The starting design is a nanobody (VHH) modelled against a largely helical face of a DUF2007 domain-containing protein from Phocaeicola paurosaccharolyticus. All structures and binding outcomes here are computed, and none comes from an experiment.

Target sequence: MTLKSLPQMQNSYQLAILKSILDDEEIPYFVRNENLSAAYGFIPDFQEELQVSEENYDRAIEIIKKGFPEITIE

Starting nanobody: QVQLQESGGGLVQPGGSLRLSCTASESLSSFSIMGWYRQISGKERELVARIFTYFDLEDYSDSVKGRFTITRDNTKNTVYLQMNSLKRGDTAVYYCNALRRTAYRLEAIWGQGTQVTVSS

Modelled complex:
């Protein structure tokens, strides 16, 4: 119901790994790309905003903290 | 208790190569991510390379792309870092890191580190 945004990944490989872990942990996530107009043609995938439910947020943040310790969560 | 043991560090001249090994005390199938971080003296620990062990998705820091390669050998429970074209700026303590999956939680595990020194 209520969705919360996850921290931005630093490159497309980090994002792909994070999505794969979320899938493996059975945490549903949603991709939000507010500027997906035809004029863009493409958007770098690491700039995708991933959102999860409020009930899964703390678990998703824990995954990011433990798997990507170089990423600052603020 | 799961442990990660690094080896392969040492002294090497600029332009040289080293291969680091990280052997886990259990099957690599227990880990979602394995990888290498390094700590350059006076700086915070930074990513070098990581691999999503299920599908071989690899992530490299920009400073090592094209020079370092992460690989794994599931039969030896070991992840390798092949370091080529080494530079003085690569001098650091290198740490193996893994994200272990259990039935109830994910657990970050770190090795104790191995020193790599690039000097003439």
């Amino acid at each position: 119901m209520t969705l919360k945004s996850l921290p931005q990944m630093q490159n497309s490989y980090q994002l792909a790994i994070l999505k794969s872990i979320l899938d493996d942990e059975e945490i549903p996530y949603f991709v939000r790309n507010e500027n997906l107009s035809a004029a863009y043609g493409f958007i770098p995938d690491f700039q995708e905003e991933l959102q999860v439910s409020e009930e899964n947020y703390d678990r998703a943040i824990e995954i990011i903290k433990k798997g990507f310790p170089e990423i600052t969560i603020e | 208790q799961v442990q990660l043991q690094e080896s392969g560090g040492g002294l090497v001249q600029p332009g040289g190569s080293l291969r680091l090994s990280c052997t886990a005390s259990e099957s690599l199938s227990s880990f979602s991510i394995m990888g290498w971080y390094r700590q350059i003296s006076g700086k915070e620990r930074e990513l070098v390379a990581r691999i999503f062990t299920y599908f071989d998705l690899e992530d490299y820091s920009d400073s090592v792309k094209g020079r370092f390669t992460i690989t794994r050998d599931n039969t030896k429970n070991t992840v390798y870092l092949q370091m080529n074209s080494l530079k003085r700026g690569d001098t650091a303590v290198y740490y193996c890191n893994a994200l272990r999956r259990t039935a109830y939680r994910l657990e970050a595990i770190w090795g104790q580190g191995t020193q790599v020194t690039v000097s003439s």

Residues are numbered sequentially along each chain, not by an antibody scheme. The binder's Ile33 in CDR1 and Arg50, Phe52 and Leu57 in CDR2 gather around target Ile17, with binder Asp59 beside target Asn11 and Tyr13. CDR3 reaches target Asp24, Glu25 and the helix carrying Lys66. The framework residues Tyr37, Leu47 and Trp110 meet the target loop at Pro69 and Glu70. Each mutant is compared with its parent, the best design so far.

## Mutant 1: Arg50Phe and Glu58Val

Binder Arg50 lies against target Ile17 and Phe68, hydrogen-bonds to the Gly67 backbone and forms a salt bridge with Glu70, while binder Glu58 only grazes target Tyr13. With both replaced, predicted affinity falls sharply, and the parent stays. No reliable pose emerges. Losing the arginine's polar contacts is a likely cause, though the edits cannot be separated.

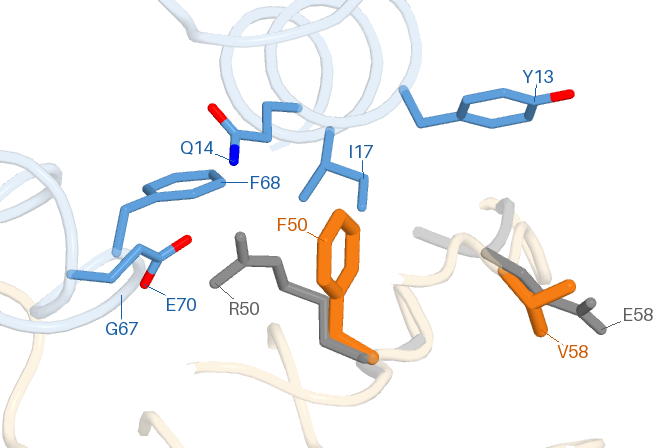
Arg50Phe and Glu58Val are overlaid on the parent's pose, with old side chains gray, new ones orange, and target residues including Tyr13, Phe68 and Glu70 blue. The close-ups each come from a single predicted structure, whose polar contacts are dashed; the text counts only contacts that most of the models share.

## Mutant 2: Tyr54Lys

Binder Tyr54, in CDR2, has no consistent contact with the target. Lysine comes out ahead in the prediction and is carried forward. It forms a salt bridge with target Asp24, so the gain probably comes from giving an exposed acid a flexible, positively charged partner.

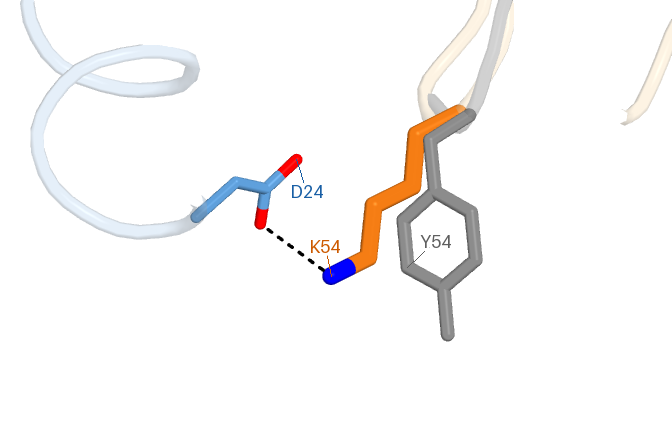
Tyr54Lys is shown with target Asp24.

## Mutant 3: Arg101Tyr

In the parent's CDR3, Arg101 forms salt bridges with target Asp24 and Glu25, and also rests against Asp24 and hydrogen-bonds to its backbone. Tyrosine is strongly disfavored by the calculation and is dropped. The mutant cannot be placed with confidence, plausibly because a neutral ring cannot supply the charge that suits this acidic patch.

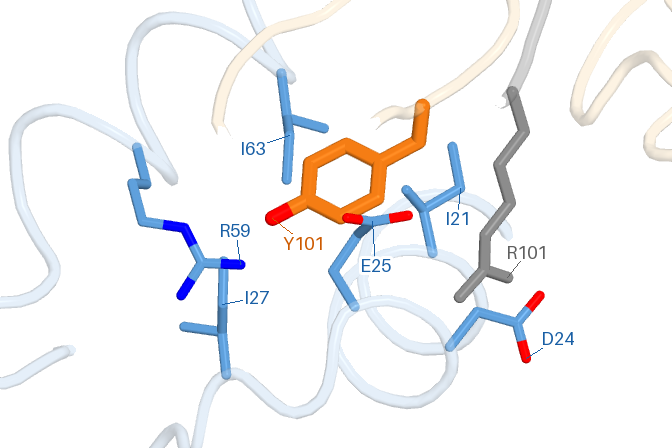
Arg101Tyr is overlaid on the parent's pose near target Asp24 and Glu25.

## Mutant 4: Ala108Arg

Binder Ala108, in CDR3, sits against target Lys66. Arginine is predicted to be very damaging, so alanine stays. The binding geometry is uncertain, but a long, positive side chain could both crowd this spot and repel the lysine.

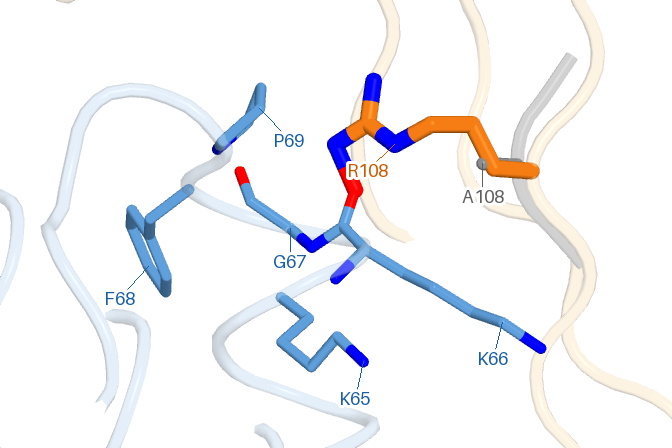
Ala108Arg is shown with target Lys65, Lys66 and Pro69.

## Mutant 5: Arg50Leu and Phe52Asn

Binder Arg50 spans target Ile17, Gly67, Phe68 and Glu70, and binder Phe52 covers target Ile17, Ser20 and Ile21. The modelled interaction gets much weaker, and neither edit is kept.

Leu50 touches target Gln14 and Phe68 without the arginine's polar bonds, and Asn52 reaches only target Ile17. Nearby binder residues pick up contacts with target Gln14, Ser20 and Ile21, while binder Ile33 leaves target Gly67. Both the missing salt bridge and the reduced hydrophobic cover may contribute.

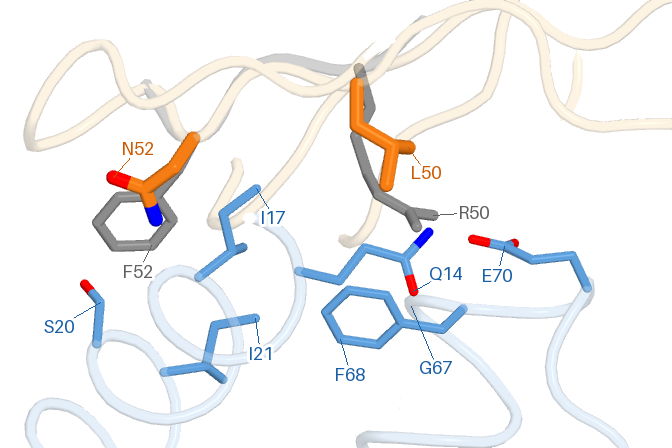
Arg50Leu and Phe52Asn are shown with target Gln14, Ile17, Ile21, Phe68 and Glu70.

## Mutant 6: Leu99Pro

Binder Leu99, early in CDR3, rests on target Lys66 and Gly67. Proline comes out far behind in the prediction and is discarded. There is no dependable pose, but proline may both remove packing and distort the backbone at the base of the loop.

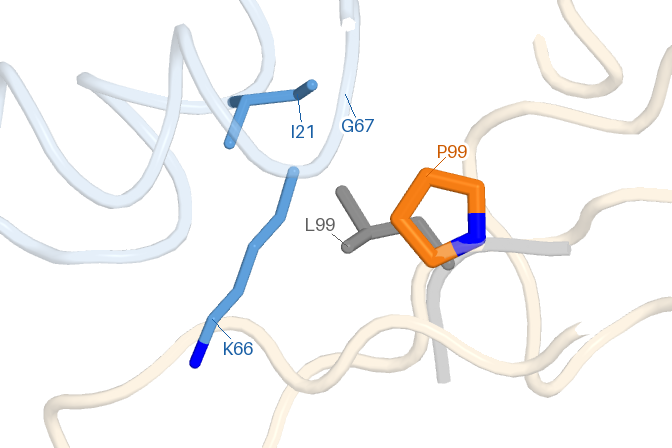
Leu99Pro is shown with target Ile21, Lys66 and Gly67.

## Mutant 7: Asp59Lys

Binder Asp59, in CDR2, hydrogen-bonds to target Asn11 and touches Tyr13, with the like charge of target Glu70 nearby. Predicted affinity falls steeply with lysine, and aspartate remains. The complex is not confidently modelled. The aspartate's ability to accept hydrogen bonds may matter more than any repulsion from that glutamate.

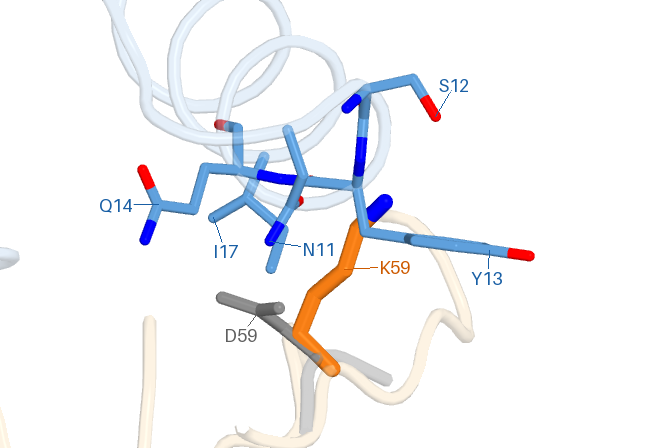
Asp59Lys is overlaid on the parent's pose near target Asn11, Tyr13 and Gln14.

## Mutant 8: Ile33Ser and Phe55Trp

Binder Ile33 contacts target Ile17, Ile21 and Gly67, whereas Phe55 in CDR2 just brushes target Ser20. The pair is heavily disfavored by the calculation and is set aside. No trustworthy pose results. A small, polar serine would cover the target's isoleucines poorly, although the bulkier tryptophan could also be responsible.

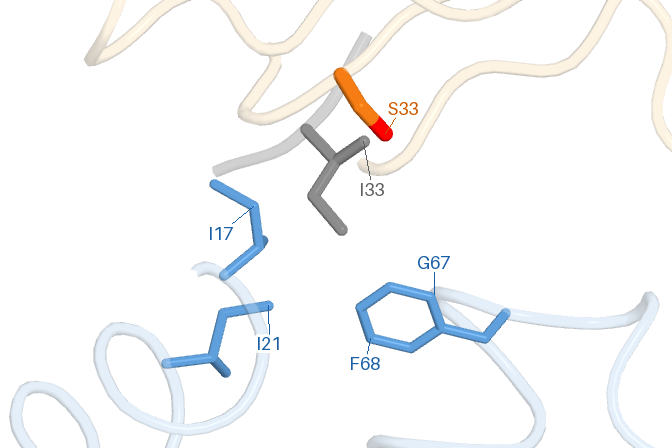
Ile33Ser is shown with target Ile17, Ile21, Gly67 and Phe68.

## Mutant 9: Leu106Trp

Binder Leu106, in CDR3, touches target Glu25 and Ile63 and makes a backbone hydrogen bond to Lys66. Tryptophan is predicted to be tolerated, with no clear change, so the parent stays.

The ring adds packing against target Ile21, Glu62 and Lys66, and a backbone hydrogen bond to Glu62 appears. However, binder Arg101 loses its packing and hydrogen bond with target Asp24, and binder Arg105 nears the like charge of target Lys66. These gains and losses may cancel.

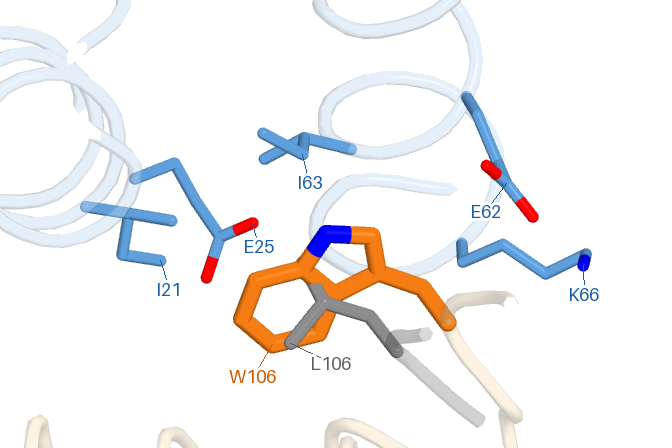
Leu106Trp is shown with target Ile21, Glu25, Glu62, Ile63 and Lys66.

## Mutant 10: Arg50Asn

This edit changes only binder Arg50, the partner of target Ile17, Gly67, Phe68 and Glu70. The modelled interaction gets far weaker, and arginine is retained. Although no pose is reliable, the edit shows that this position matters to the prediction on its own. Asparagine, like phenylalanine and leucine, probably lacks the reach and charge to engage target Glu70.

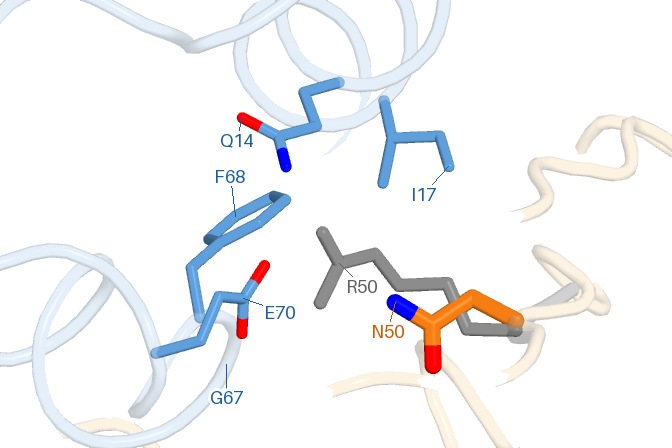
Arg50Asn is overlaid on the parent's pose near target Ile17, Gly67, Phe68 and Glu70.

## Mutant 11: Glu58Pro and Leu106Val

Binder Glu58 skims target Tyr13, and binder Leu106 meets target Glu25, Ile63 and Lys66. This mutant comes out behind in the prediction and is not kept.

Pro58 makes no lasting contact. Val106 keeps the backbone hydrogen bond and lies against target Glu62, Ile63 and Lys66, but leaves Glu25. In CDR2, Phe52, Leu57 and Asp59 lose their respective contacts with target Ile21, Ile17 and Asn11. Proline may be disturbing that segment, though a cost from valine cannot be excluded.

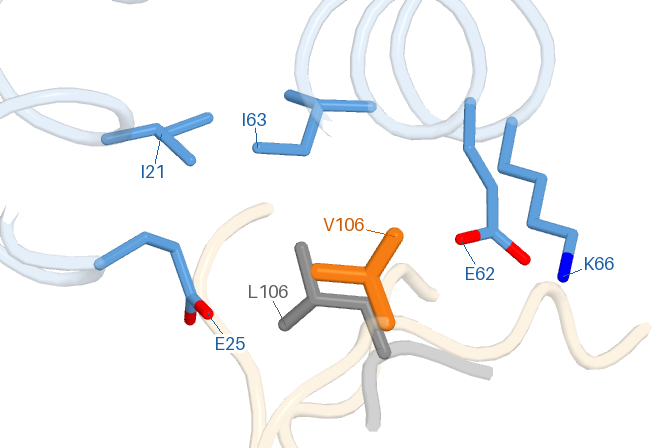
Leu106Val is shown with target Glu25, Glu62, Ile63 and Lys66.

## Mutant 12: Leu99Tyr

Binder Leu99 contacts the end of a target helix at Lys66 and Gly67. Tyrosine is predicted to be severely damaging, leaving the parent in place. Its contacts cannot be read with confidence. Taken with the proline result, this suggests a snug site that suits leucine and has little room for an aromatic ring.

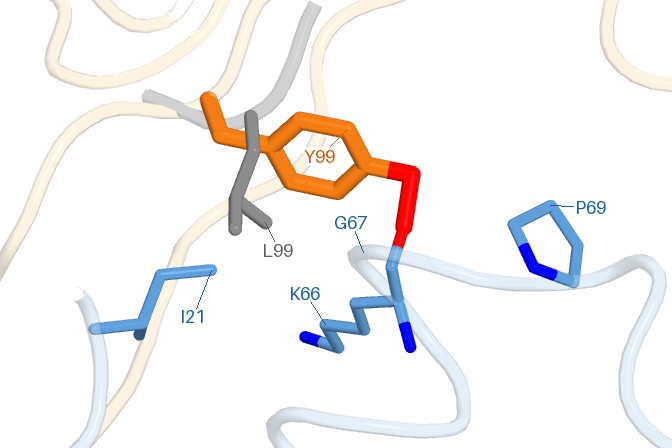
Leu99Tyr is shown with target Lys66, Gly67 and Pro69.

## Mutant 13: Phe52Ile

Binder Phe52 lies across target Ile17, Ser20 and Ile21. With isoleucine, predicted affinity falls a long way, and the edit is dropped. Ile52 touches only target Ile17. Binder Arg50 and Asp59 lose their hydrogen bonds to target Gly67 and Asn11, and binder Leu57 leaves target Ile17. A side chain that branches next to the backbone may fit poorly here and shift its neighbors.

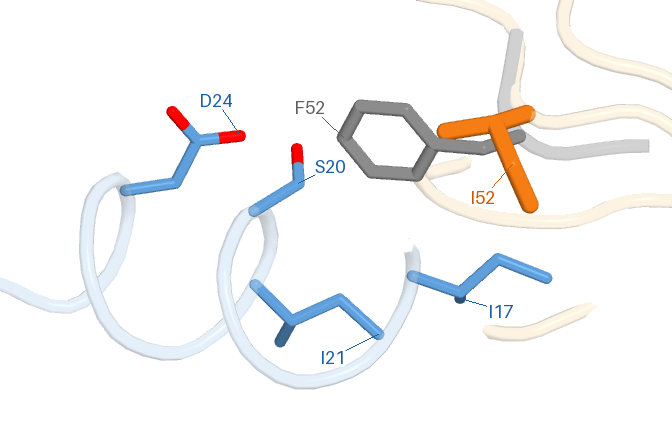
Phe52Ile is shown with target Ile17, Ser20 and Ile21.

## Mutant 14: Phe52Leu

The same binder phenylalanine, over target Ile17, Ser20 and Ile21, now becomes leucine. Predicted affinity rises sharply, and this mutant becomes the parent. Leu52 keeps target Ile17 and Ser20 but loses Ile21, so the contacts alone do not explain the gain. Leucine branches farther out than isoleucine and is smaller than phenylalanine, which may let it settle more easily against the helix.

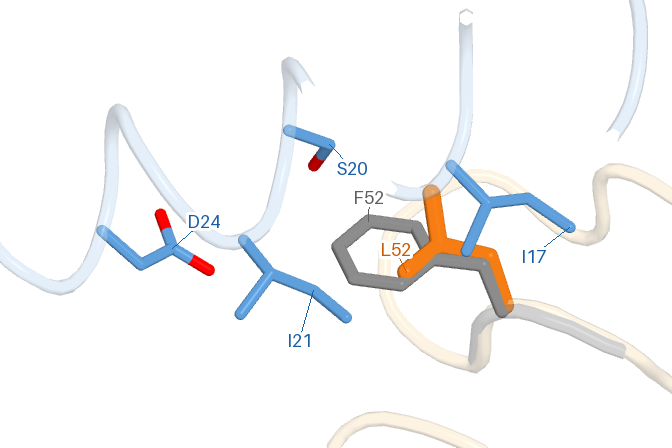
Phe52Leu is shown with target Ile17, Ser20 and Ile21.

## Mutant 15: Ser32Tyr and Leu57Ile

Binder Ser32, in CDR1, hardly reaches target Ile21, and binder Leu57 sits on target Ala16 and Ile17. The pair is favored by the calculation, and both edits are carried forward.

Tyr32 lies against target Ile21, Asp24 and Glu25 and hydrogen-bonds to Glu25, while Ile57 adds target Tyr13. Binder Leu52 gains target Ile21, and binder Asp59 gains packing and a hydrogen bond with target Gln14. Binder Arg50 loses its bond to target Gly67, and binder Arg101 draws away from target Asp24. Broader coverage of the helix probably outweighs these losses, but neither edit can be credited alone.

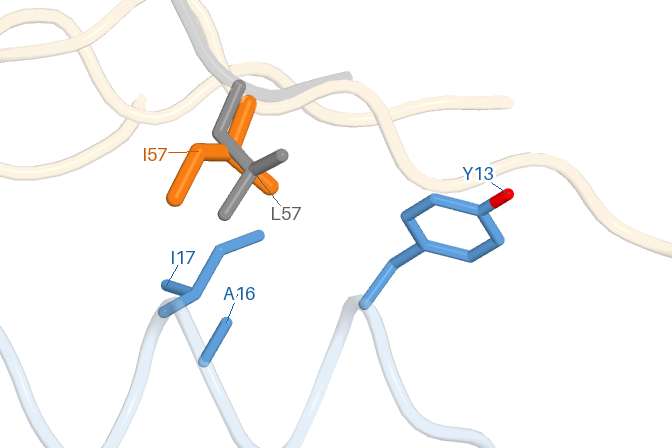
Leu57Ile is shown with target Tyr13, Ala16 and Ile17.

## Mutant 16: Asp59Tyr

Binder Asp59 now hydrogen-bonds to target Asn11 and Gln14 and rests against Tyr13 and Gln14. Tyrosine makes the modelled interaction much weaker and is not adopted. It touches the same residues without those hydrogen bonds. Binder Arg50 regains its bond to target Gly67, but binder Leu52 loses target Ile21, and binder Ile57 loses target Tyr13 and Ala16. As with lysine, the likely problem is the loss of a compact hydrogen-bond acceptor.

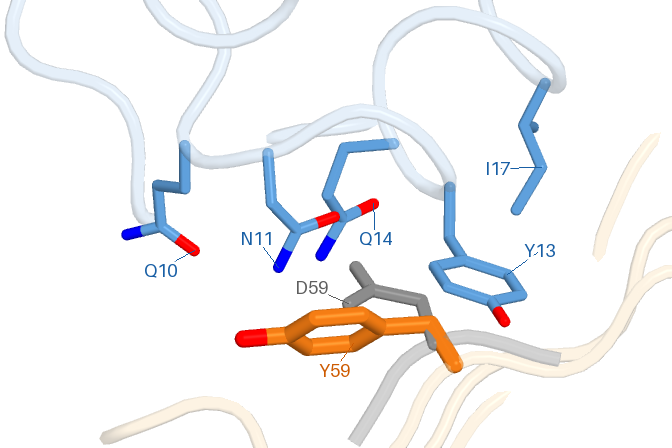
Asp59Tyr is shown with target Asn11, Tyr13 and Gln14.

## The resulting design

The best design is mutant 15, which carries Ser32Tyr, Phe52Leu, Tyr54Lys and Leu57Ile. It comes out far ahead of the start in the prediction, and its interface is confidently modelled.

Final nanobody: QVQLQESGGGLVQPGGSLRLSCTASESLSSFYIMGWYRQISGKERELVARILTKFDIEDYSDSVKGRFTITRDNTKNTVYLQMNSLKRGDTAVYYCNALRRTAYRLEAIWGQGTQVTVSS

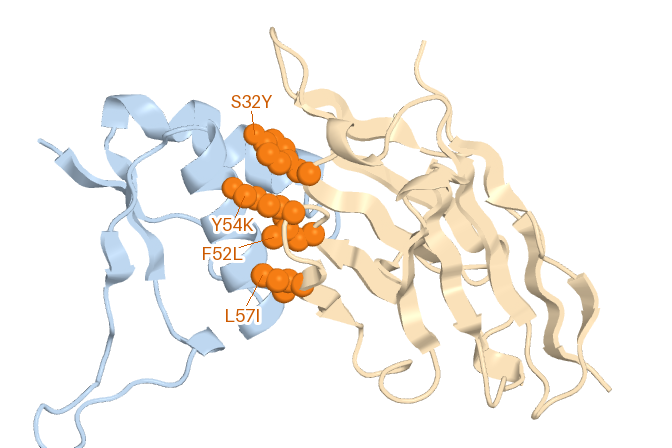
The final complex is shown with the target pale blue, the binder pale orange and the side chains that differ from the start as orange spheres.

The predictions favor closely fitting aliphatic side chains over target Ile17 and Ile21, most clearly leucine at binder position 52. Binder Ile33, Ile57 and Tyr32 complete that cover, though each position is tested only in paired edits. Around this center, the calculation favors positive charge facing the target's acids: binder Arg50 at Glu70, Lys54 at Asp24 and Arg101 at Glu25. It also prefers aspartate at binder position 59, facing target Asn11 and Gln14, and binder Leu99 and the small Ala108 beside target Lys66.

The edits to avoid in the binder, on these predictions, are neutral replacements for Arg50 or Arg101, isoleucine at 52, lysine or tyrosine at 59, proline or tyrosine at 99, and arginine at 108. Position 106 accepts tryptophan, but its extra contacts bring no predicted gain.